The target was the small ribosomal subunit protein bS16 from Bdellovibrionales, a component of the bacterial ribosome; the sequence used may cover only one domain of it.

Target sequence: MVVIRLARFGKKHLSLYRVTVADQKYAATGRYLEIVGHFNQIPKGKDVGLTLKMDRVNHWIKLGAKPTERVMGLIRKYEKTEQKT

The binder was a helical miniprotein of 94 residues, and the rounds began from this design.

Starting binder sequence: SRAKRRVKRNIRLLLESIAIARANPENFSGDDLDTLARFRAGAESLLAQVDDASPAELDRIEDASYRGMSNFLTFVAKRPDPLYSRAMLILDQQ

Computed backbone of the complex, before any changes:
């Protein structure tokens, strides 16, 4: 099953994540089909916290990929803020 | 040192990603090109500091490089694919 999930990257104390499309049988930080965004859980100053390529996210959802609950929350948040920022 | 080599490798990958974006200038305004130049200059400044860094300074340099990477990727993501995807493929080597 293809999923859209978060994969942690960077250092332990940096809460940085990639938003990945991958077969769920692979580890979250392992093999993937595409990276469709990134998320900084603790942005500082002018840092942008969430970036999603929604055209790619929607493409994979239409093909049957299942976003995790965390990714679904990020998509909802992104859509609310995308209109003006 | 092994830590210094790792940090330099990561910053060089960031510079490579920025270079690819700059090689596609028709997707960017003049102000955008200035912004890309600032990303490049910031990454180059971090790279130049690595060899003489104390362990604490090296940690701060690495943190700054990850924040710079995240901000650069967000900036490029506002452009049509495939620039974001290409930048991510290079940075996945980190």
């Amino acid at each position: 099953m293809v999923v859209i999930r978060l994969a942690r990257f960077g250092k332990k104390h940096l809460s940085l994540y990639r938003v990945t499309v991958a077969d769920q049988k692979y580890a979250a930080t392992g093999r993937y089909l595409e990276i469709v965004g990134h998320f900084n859980q603790i942005p500082k100053g002018k840092d942008v916290g969430l970036t999603l390529k929604m055209d790619r996210v929607n493409h994979w959802i239409k093909l049957g990929a299942k976003p995790t609950e965390r990714v679904m929350g990020l998509i909802r948040k992104y859509e609310k803020t995308e209109q003006k920022t | 040192s092994r830590a210094k080599r790792r940090v330099k490798r990561n910053i060089r990958l960031l510079l490579e990603s920025i270079a690819i974006a700059r090689a596609n200038p028709e997707n960017f305004s003049g102000d955008d090109l200035d912004t890309l130049a600032r990303f490049r200059a910031g990454a180059e400044s971090l790279l130049a500091q690595v060899d003489d860094a104390s362990p604490a300074e090296l940690d701060r340099i690495e943190d700054a490089s990850y924040r710079g990477m995240s901000n650069f990727l967000t900036f490029v993501a506002k452009r049509p694919d495939p620039l974001y995807s290409r930048a991510m493929l290079i940075l996945d080597q980190q």

All structures and binding effects reported here were computed, and none was measured. The site on the target combined strands, loops and short helical stretches. Much of it was basic, with Lys11, Arg18 and Lys53 spread across it, while Phe9, Leu14, Leu16, Ile35 and Phe39 offered nonpolar surface and His13 and His38 lay among them. The starting binder met this site with its third and fourth helices. On helix 3, Asp59, Glu62 and Asp63 formed salt bridges with target Lys11, and Tyr66 and Met69 covered target Phe9. On helix 4, Asp81 paired with target Lys53, Tyr84 lay against target His38, and Asp92 paired with target Arg18. In each round, edits were made to the current lead, and they were kept only if the prediction improved.

The first round tested E62K + L73E + D81L. Modeling suggested that, upon these edits, the binder lost much of its affinity for the target. Glu62 had formed a salt bridge with target Lys11, Leu73 had only grazed His38, and Asp81 had paired with Lys53 while lying near the like-charged Glu34. The edited complex could not be placed reliably, so its new contacts are unknown. The likeliest liability was E62K, which set one positive charge against another. The starting design remained the current lead.

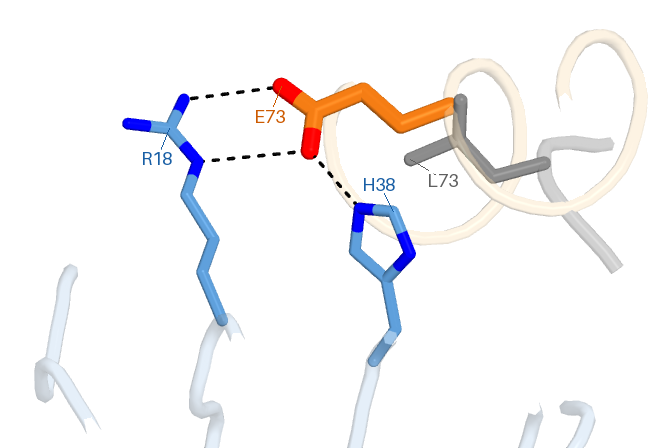
L73E in close-up, with the old side chain in gray, the new one in orange and target residues Arg18 and His38 in blue. Throughout, dashed lines are the polar contacts of just the one model drawn; the discussion ignores those that don't recur across predictions.

The second round scored S70D + P80L, and the predicted verdict was a large loss. Ser70, on helix 3, had bonded to target His38 through its backbone, and Pro80, in the loop before helix 4, had touched nothing on the target. Again no reliable placement emerged. Since a backbone bond does not depend directly on the side chain, the known contacts did not explain the result. The lead was unchanged.

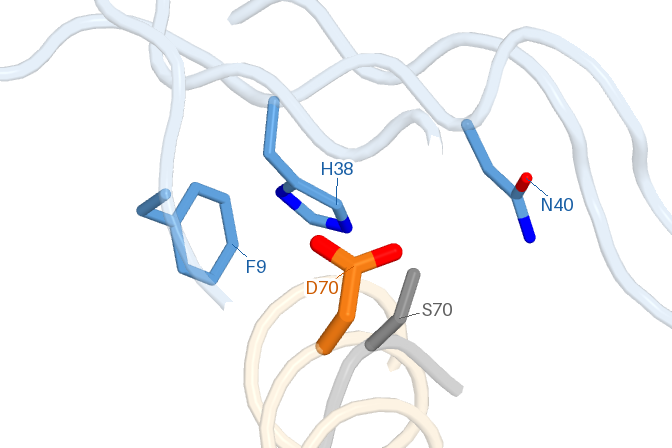
S70D laid onto the earlier design's pose, near target residues Phe9, His38 and Asn40.

Next came D63T + L73I + D92S. Under this variant, interaction with the target was predicted to be disfavoured, though less severely than in the two rounds before. Asp63 had held Lys11 by a salt bridge and His13 by a hydrogen bond, while Asp92, near the end of helix 4, had paired with Arg18 and bonded to Tyr32. The new contacts could not be read with confidence. A plausible reason is that two acidic side chains facing basic target residues gave way to small neutral ones. The lead stood.

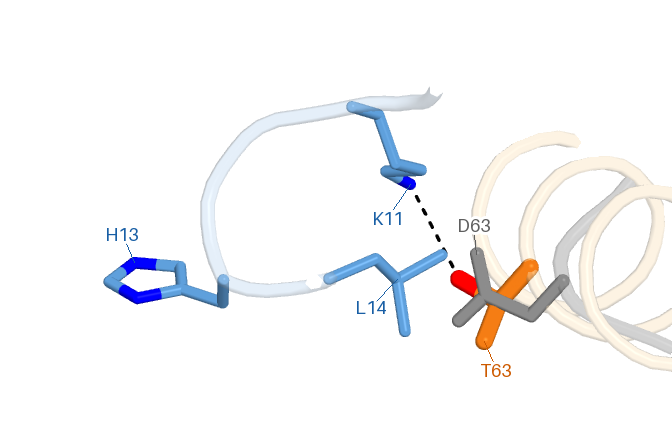
D63T in close-up, with target residues Lys11, His13 and Leu14.

In the fourth round, S70G + L73T + M88L was introduced, and the predicted verdict for binding was a large impairment. Met88, on helix 4, had packed against target Ile35 and His38; Leu73 had made only slight contact with His38, and Ser70 had supplied its backbone bond. The model gave no trustworthy arrangement for the replacements, and the old contacts did not show which edit was at fault. None was kept.

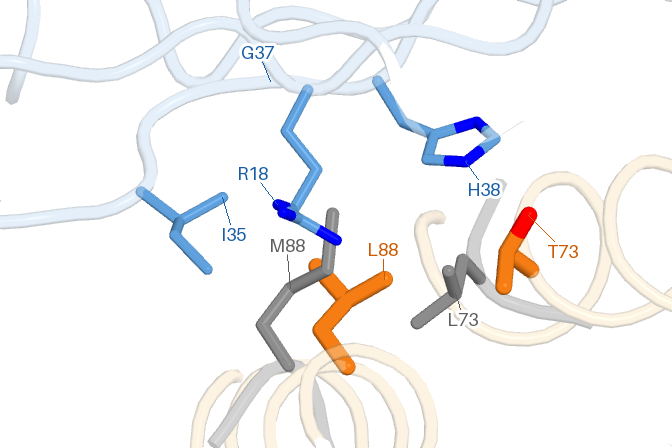
M88L and L73T in close-up, with target residues Arg18, Ile35, Gly37 and His38.

The fifth round paired D59Y + D92Y. Modeling suggested that, upon these edits, the binder roughly retained its affinity for the target. Tyr59 gave up the salt bridge with Lys11 and packed on His13. Tyr92 lost the salt bridge with Arg18 but packed on Arg18, Tyr32 and Ile35, and bonded to the backbone of Thr29 and Gly30. The new aromatic contacts may have offset the lost charge pairs. Without a predicted gain, the edits were not carried forward.

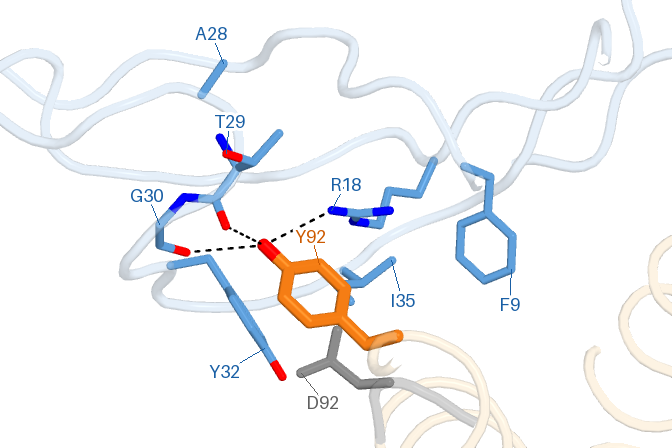
D92Y in close-up, with target residues including Arg18, Thr29, Gly30, Tyr32 and Ile35.

N71E + A77V + L91E was scored next, with a large loss as the predicted verdict. Asn71 had hydrogen-bonded to target Asp47, while Ala77 and Leu91 had bonded through their backbones to Lys53 and Arg18. The edited pose was too uncertain to interpret. One likely contributor was N71E, which brought a negative charge towards the acidic Asp47. The lead did not change.

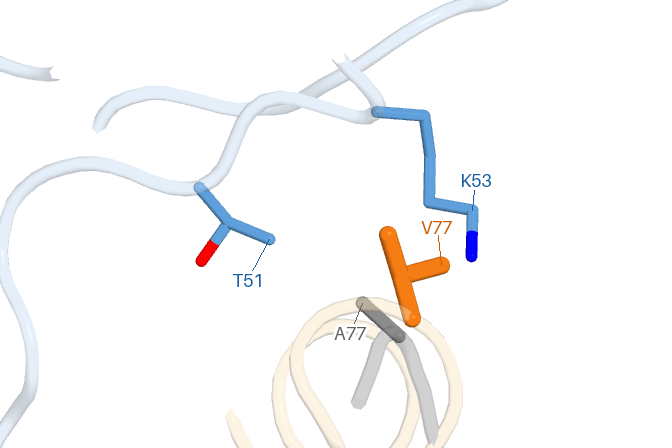
A77V laid onto the earlier design's pose, near target residues Thr51 and Lys53.

The seventh round introduced S70F + D81S + Y84H. Under this variant, interaction with the target was predicted to be favoured. Phe70 packed across target Phe9, Leu16, Tyr17, His38, Phe39 and Asn40, where Ser70 had made only its backbone bond. Ser81 lost the contacts of Asp81 with Lys53, and His84 merely grazed Lys53, whereas Tyr84 had bonded to His38 and packed on Gly37, His38 and Lys53. The pose also shifted, and Thr74 exchanged hydrogen bonds to His38 and Thr51 for packing on both. The broad aromatic contact of Phe70 probably helped, but the three edits were not separated. All three entered the current lead.

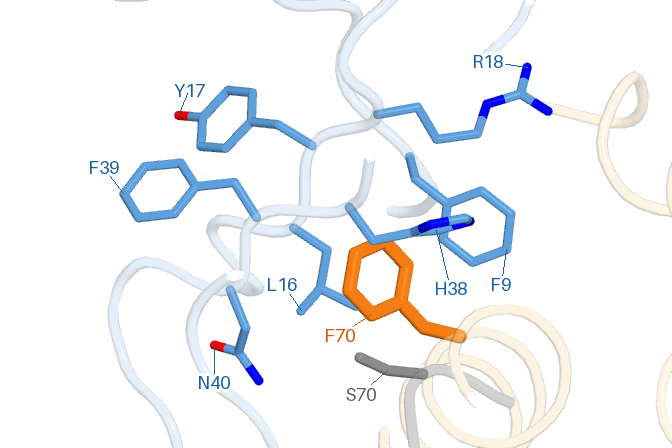
S70F in close-up, with target residues including Phe9, Leu16, His38, Phe39 and Asn40.

With Q49R + S65M introduced into that lead, the predicted verdict for binding was an improvement. Neither position touched the target before or after. Elsewhere, Asp92 replaced its salt bridge with Arg18 by a backbone hydrogen bond to the same residue, lost its bond to Tyr32 and packed on Ile35, while Gln94 came to rest on Phe9. These mixed changes did not explain the gain. Both edits were carried forward.

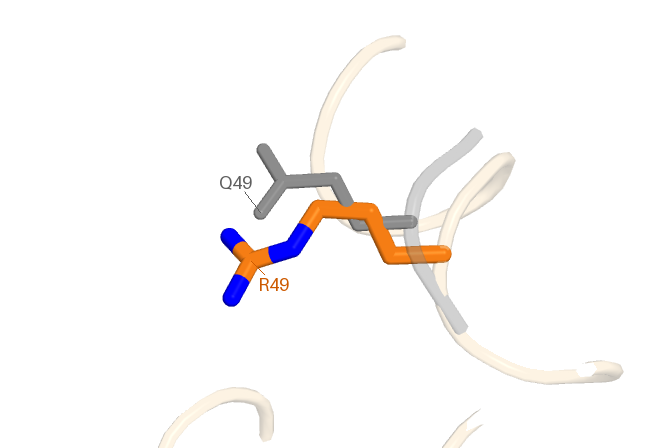
Q49R in close-up, with no target residue near enough to be drawn.

The ninth round tested P80A + P82D, on either side of Ser81. Modeling suggested that, upon these edits, the binder gained affinity for the target. Neither residue made steady contact with it. Asp59 added a backbone bond to Lys11, Tyr66 packed on Phe9 and Leu73 on His38; against this, Phe70 left Tyr17, Asp63 no longer packed on His13, and Asn71 lost its bond to Asp47. An indirect effect is possible, but the contacts did not establish one. Ala80 and Asp82 joined the lead.

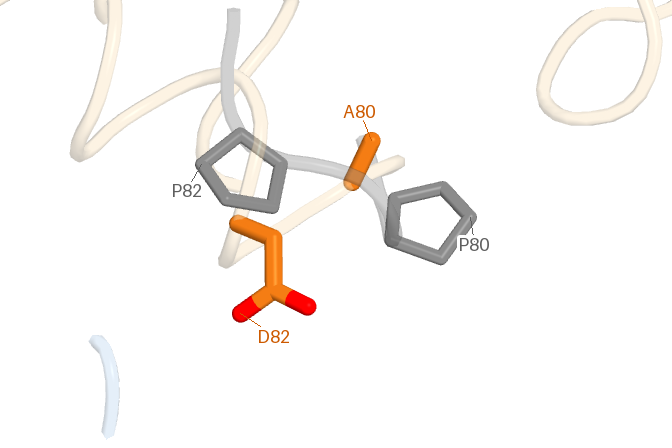
P80A and P82D in close-up, with no target residue near enough to be drawn.

H84Y + S85N was scored against this lead, and the predicted verdict was a large loss. His84 now packed on Ile35 and Lys53 and hydrogen-bonded to both His38 and Lys53. Tyr84 kept the bond to His38 but lost the one to Lys53 and the packing on Ile35. Asn85 preserved Ser85's hydrogen bond to Lys53. The larger tyrosine may have fitted less well, as Ala77 also lost its packing on Lys53. Neither edit was kept.

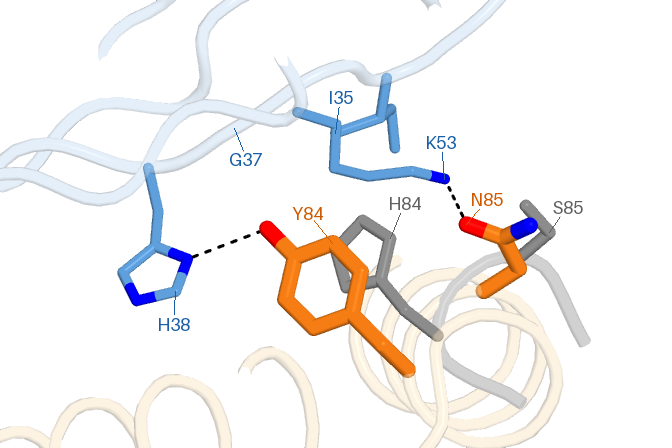
H84Y and S85N in close-up, with target residues Ile35, Gly37, His38 and Lys53.

The following round combined R67Y + F70A + A77E. Under this variant, interaction with the target was predicted to be strongly disfavoured. Arg67 had brushed Leu14 and Leu16, Phe70 had packed on Leu16, His38, Phe39 and Asn40, and Ala77 had packed on Lys53. No dependable pose was available for the new side chains. Alanine was probably too small to replace the contact surface of Phe70, although the other edits may have contributed. The lead stood.

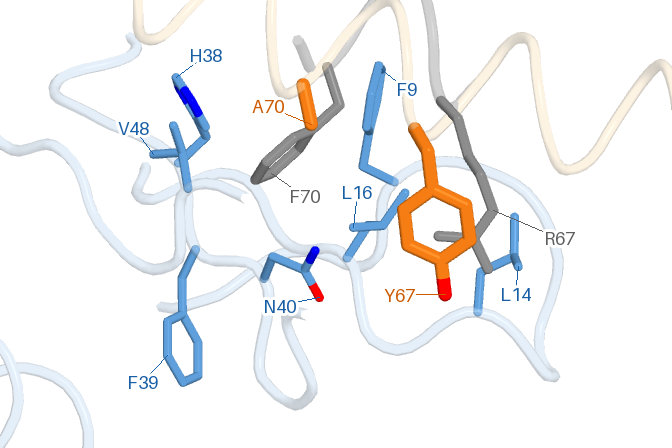
F70A and R67Y in close-up, with target residues including Leu14, Leu16, His38, Phe39 and Asn40.

When F70S + H84Y was introduced, the predicted verdict for binding was again a large impairment. Ser70 made only marginal contact with Leu16, His38, Asn40 and Val48. Tyr84 bonded to His38 and packed on Gly37, His38 and Lys53, but lost the hydrogen bond to Lys53. Asp63 also lost its salt bridge with Lys11. Serine's small, polar side chain likely could not replace the phenylalanine's packing. The lead was retained.

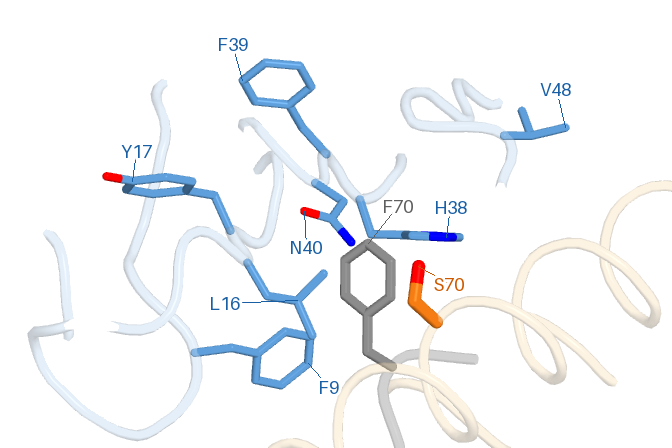
F70S in close-up, with target residues including Leu16, His38, Phe39, Asn40 and Val48.

L73M + S81A + S85A followed. Modeling suggested that, upon these edits, the binder lost much of its affinity for the target. Met73 still packed on His38. Ser81, however, had bonded to Lys53 through both backbone and side chain, and Ala81 only skimmed that residue; Ala85 lost the bond of Ser85 to Lys53 entirely. The loss of polar partners for Lys53 offers a reasonable explanation. The serines and Leu73 remained in the lead.

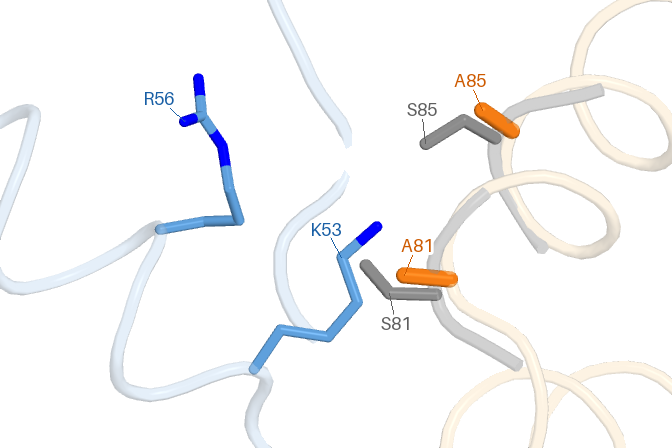
S81A and S85A in close-up, with target residues Lys53 and Arg56.

D31A + N71D + D82A was then scored, with a large loss as the predicted verdict. None of the three positions touched the target in either version. Tyr66 nevertheless lost its packing on Phe9 and Lys11, and Leu73 its packing on His38, while Thr74 gained a hydrogen bond to His38. The contacts recorded these shifts without revealing their cause. No edit was adopted.

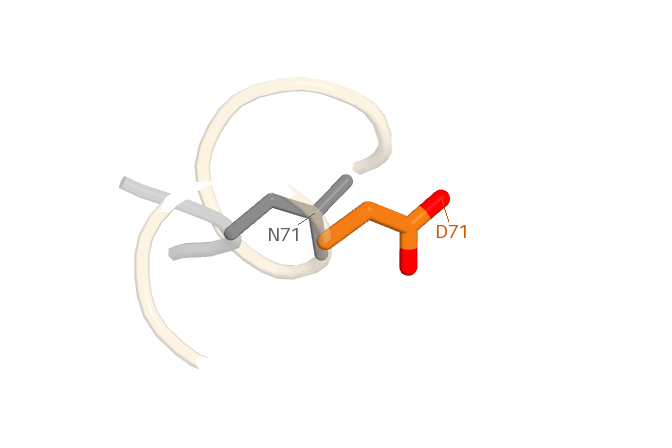
N71D in close-up, with no target residue near enough to be drawn.

In the next round, A77R + H84L was tested. Under this variant, interaction with the target was predicted to be strongly disfavoured. Ala77 had packed on Lys53, and His84 had bonded to His38 and Lys53 while packing on Ile35 and Lys53. The replacements could not be positioned with confidence. Leucine's nonpolar side chain cannot make the hydrogen bonds of His84, which may account for part of the loss. The lead was unaltered.

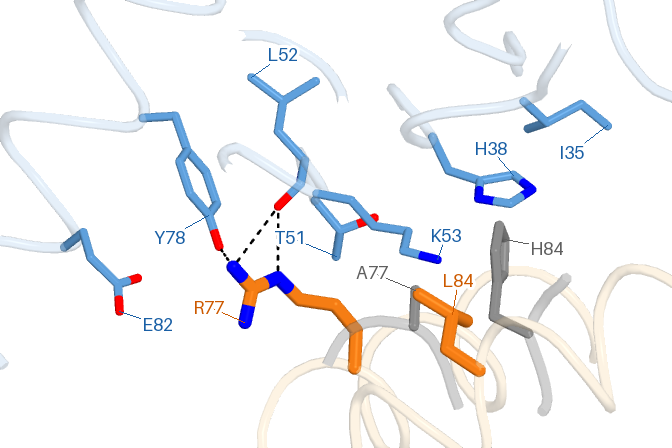
A77R and H84L in close-up, with target residues including Ile35, His38, Thr51 and Lys53.

With D59S + L73N + D92G introduced, the predicted verdict for binding was a large impairment. In the lead, Asp59 paired with Lys11, and Asp92 once more paired with Arg18 and bonded to Tyr32. Ser59 scarcely met Lys11, and Gly92 had no steady contact, though Asn73 still packed on His38. Losing two acidic partners for basic target residues was the likeliest reason. The lead kept both aspartates.

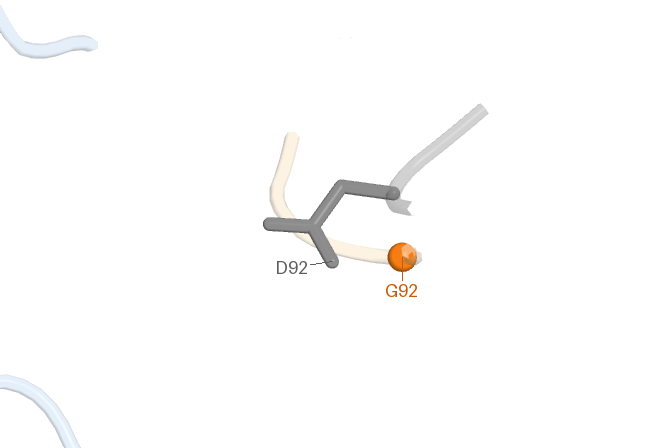
D92G, with the old binder laid onto the new pose and no target residue near enough to be drawn.

L73F + A77V came next. Modeling suggested that, upon these edits, the binder lost much of its affinity for the target. Phe73 still packed on His38, and Val77 packed on Thr51 as well as Lys53. Yet Thr74 lost its packing on Thr51, and His84 its packing on Lys53. The added bulk may have disturbed these neighbours. Leu73 and Ala77 were retained.

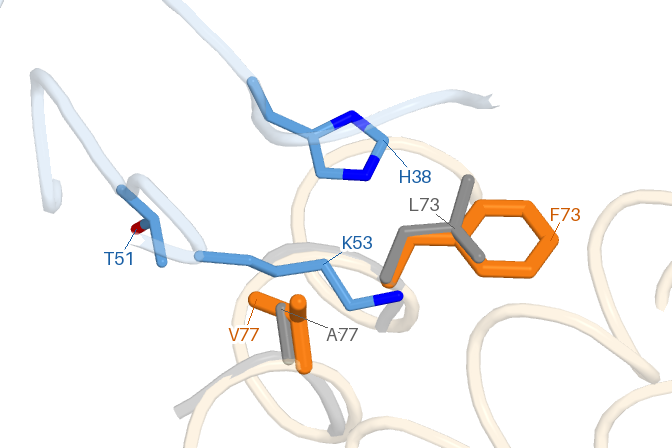
A77V and L73F in close-up, with target residues His38, Thr51 and Lys53.

The last round scored H84Y + D92A, and the predicted verdict was a large loss. Tyr84 bonded to His38 but not to Lys53, and Ala92 merely brushed Arg18, Tyr32 and Ile35. Glu62 also lost its salt bridge with Lys11. Removing the charge of Asp92 probably contributed, but the edits were not tested apart.

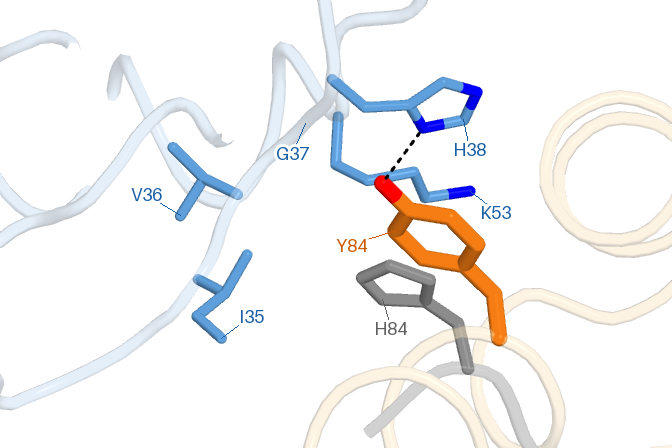
H84Y in close-up, with target residues including Ile35, Gly37, His38 and Lys53.

The best design overall was therefore the lead from the ninth round, carrying S70F + D81S + Y84H + Q49R + S65M + P80A + P82D. It was predicted to bind far better than the starting design, and its modelled interface was confident.

Final binder sequence: SRAKRRVKRNIRLLLESIAIARANPENFSGDDLDTLARFRAGAESLLARVDDASPAELDRIEDAMYRGMFNFLTFVAKRASDLHSRAMLILDQQ

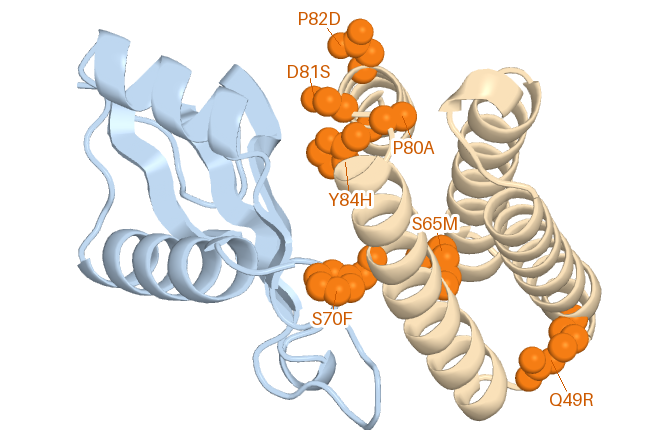
The whole final complex, with the target in pale blue, the binder in pale orange and the side chains that differ from the start as orange spheres.

Taken together, the predictions favored a binder that answers the target's basic residues with acidic or hydrogen-bonding side chains and covers its nonpolar strand surface with an aromatic one. Asp59, Glu62 and Asp63 suited Lys11, and Asp92 suited Arg18 and Tyr32. These acids were not shown to be strictly essential, since tyrosines at 59 and 92 together left the early prediction about level. Small or neutral replacements there always came in losing combinations, as did lysine at 62.

Position 70 favored phenylalanine against Leu16, His38, Phe39 and Asn40; the variants with alanine or serine in its place fared far worse, though always alongside other edits. Around Lys53, the predictions favored serine at 81 and 85 and histidine at 84. Tyrosine at 84 belonged to the starting design, but returning it to the later lead accompanied a large loss each time. Alanine at 77 was best left alone, since valine, glutamate and arginine, all larger, appeared only in failed combinations. Leucine at 73 was likewise never improved upon, even when its substitutes kept their contact with His38. Tyr66 and Met69, which covered Phe9, were never varied, so their importance remains untested.

The predictions therefore advise against placing positive charge opposite Lys11, and against shrinking the side chain at 70. Edits away from the interface also deserve attention: those at 49, 65, 80 and 82 accompanied predicted gains that direct contacts could not explain.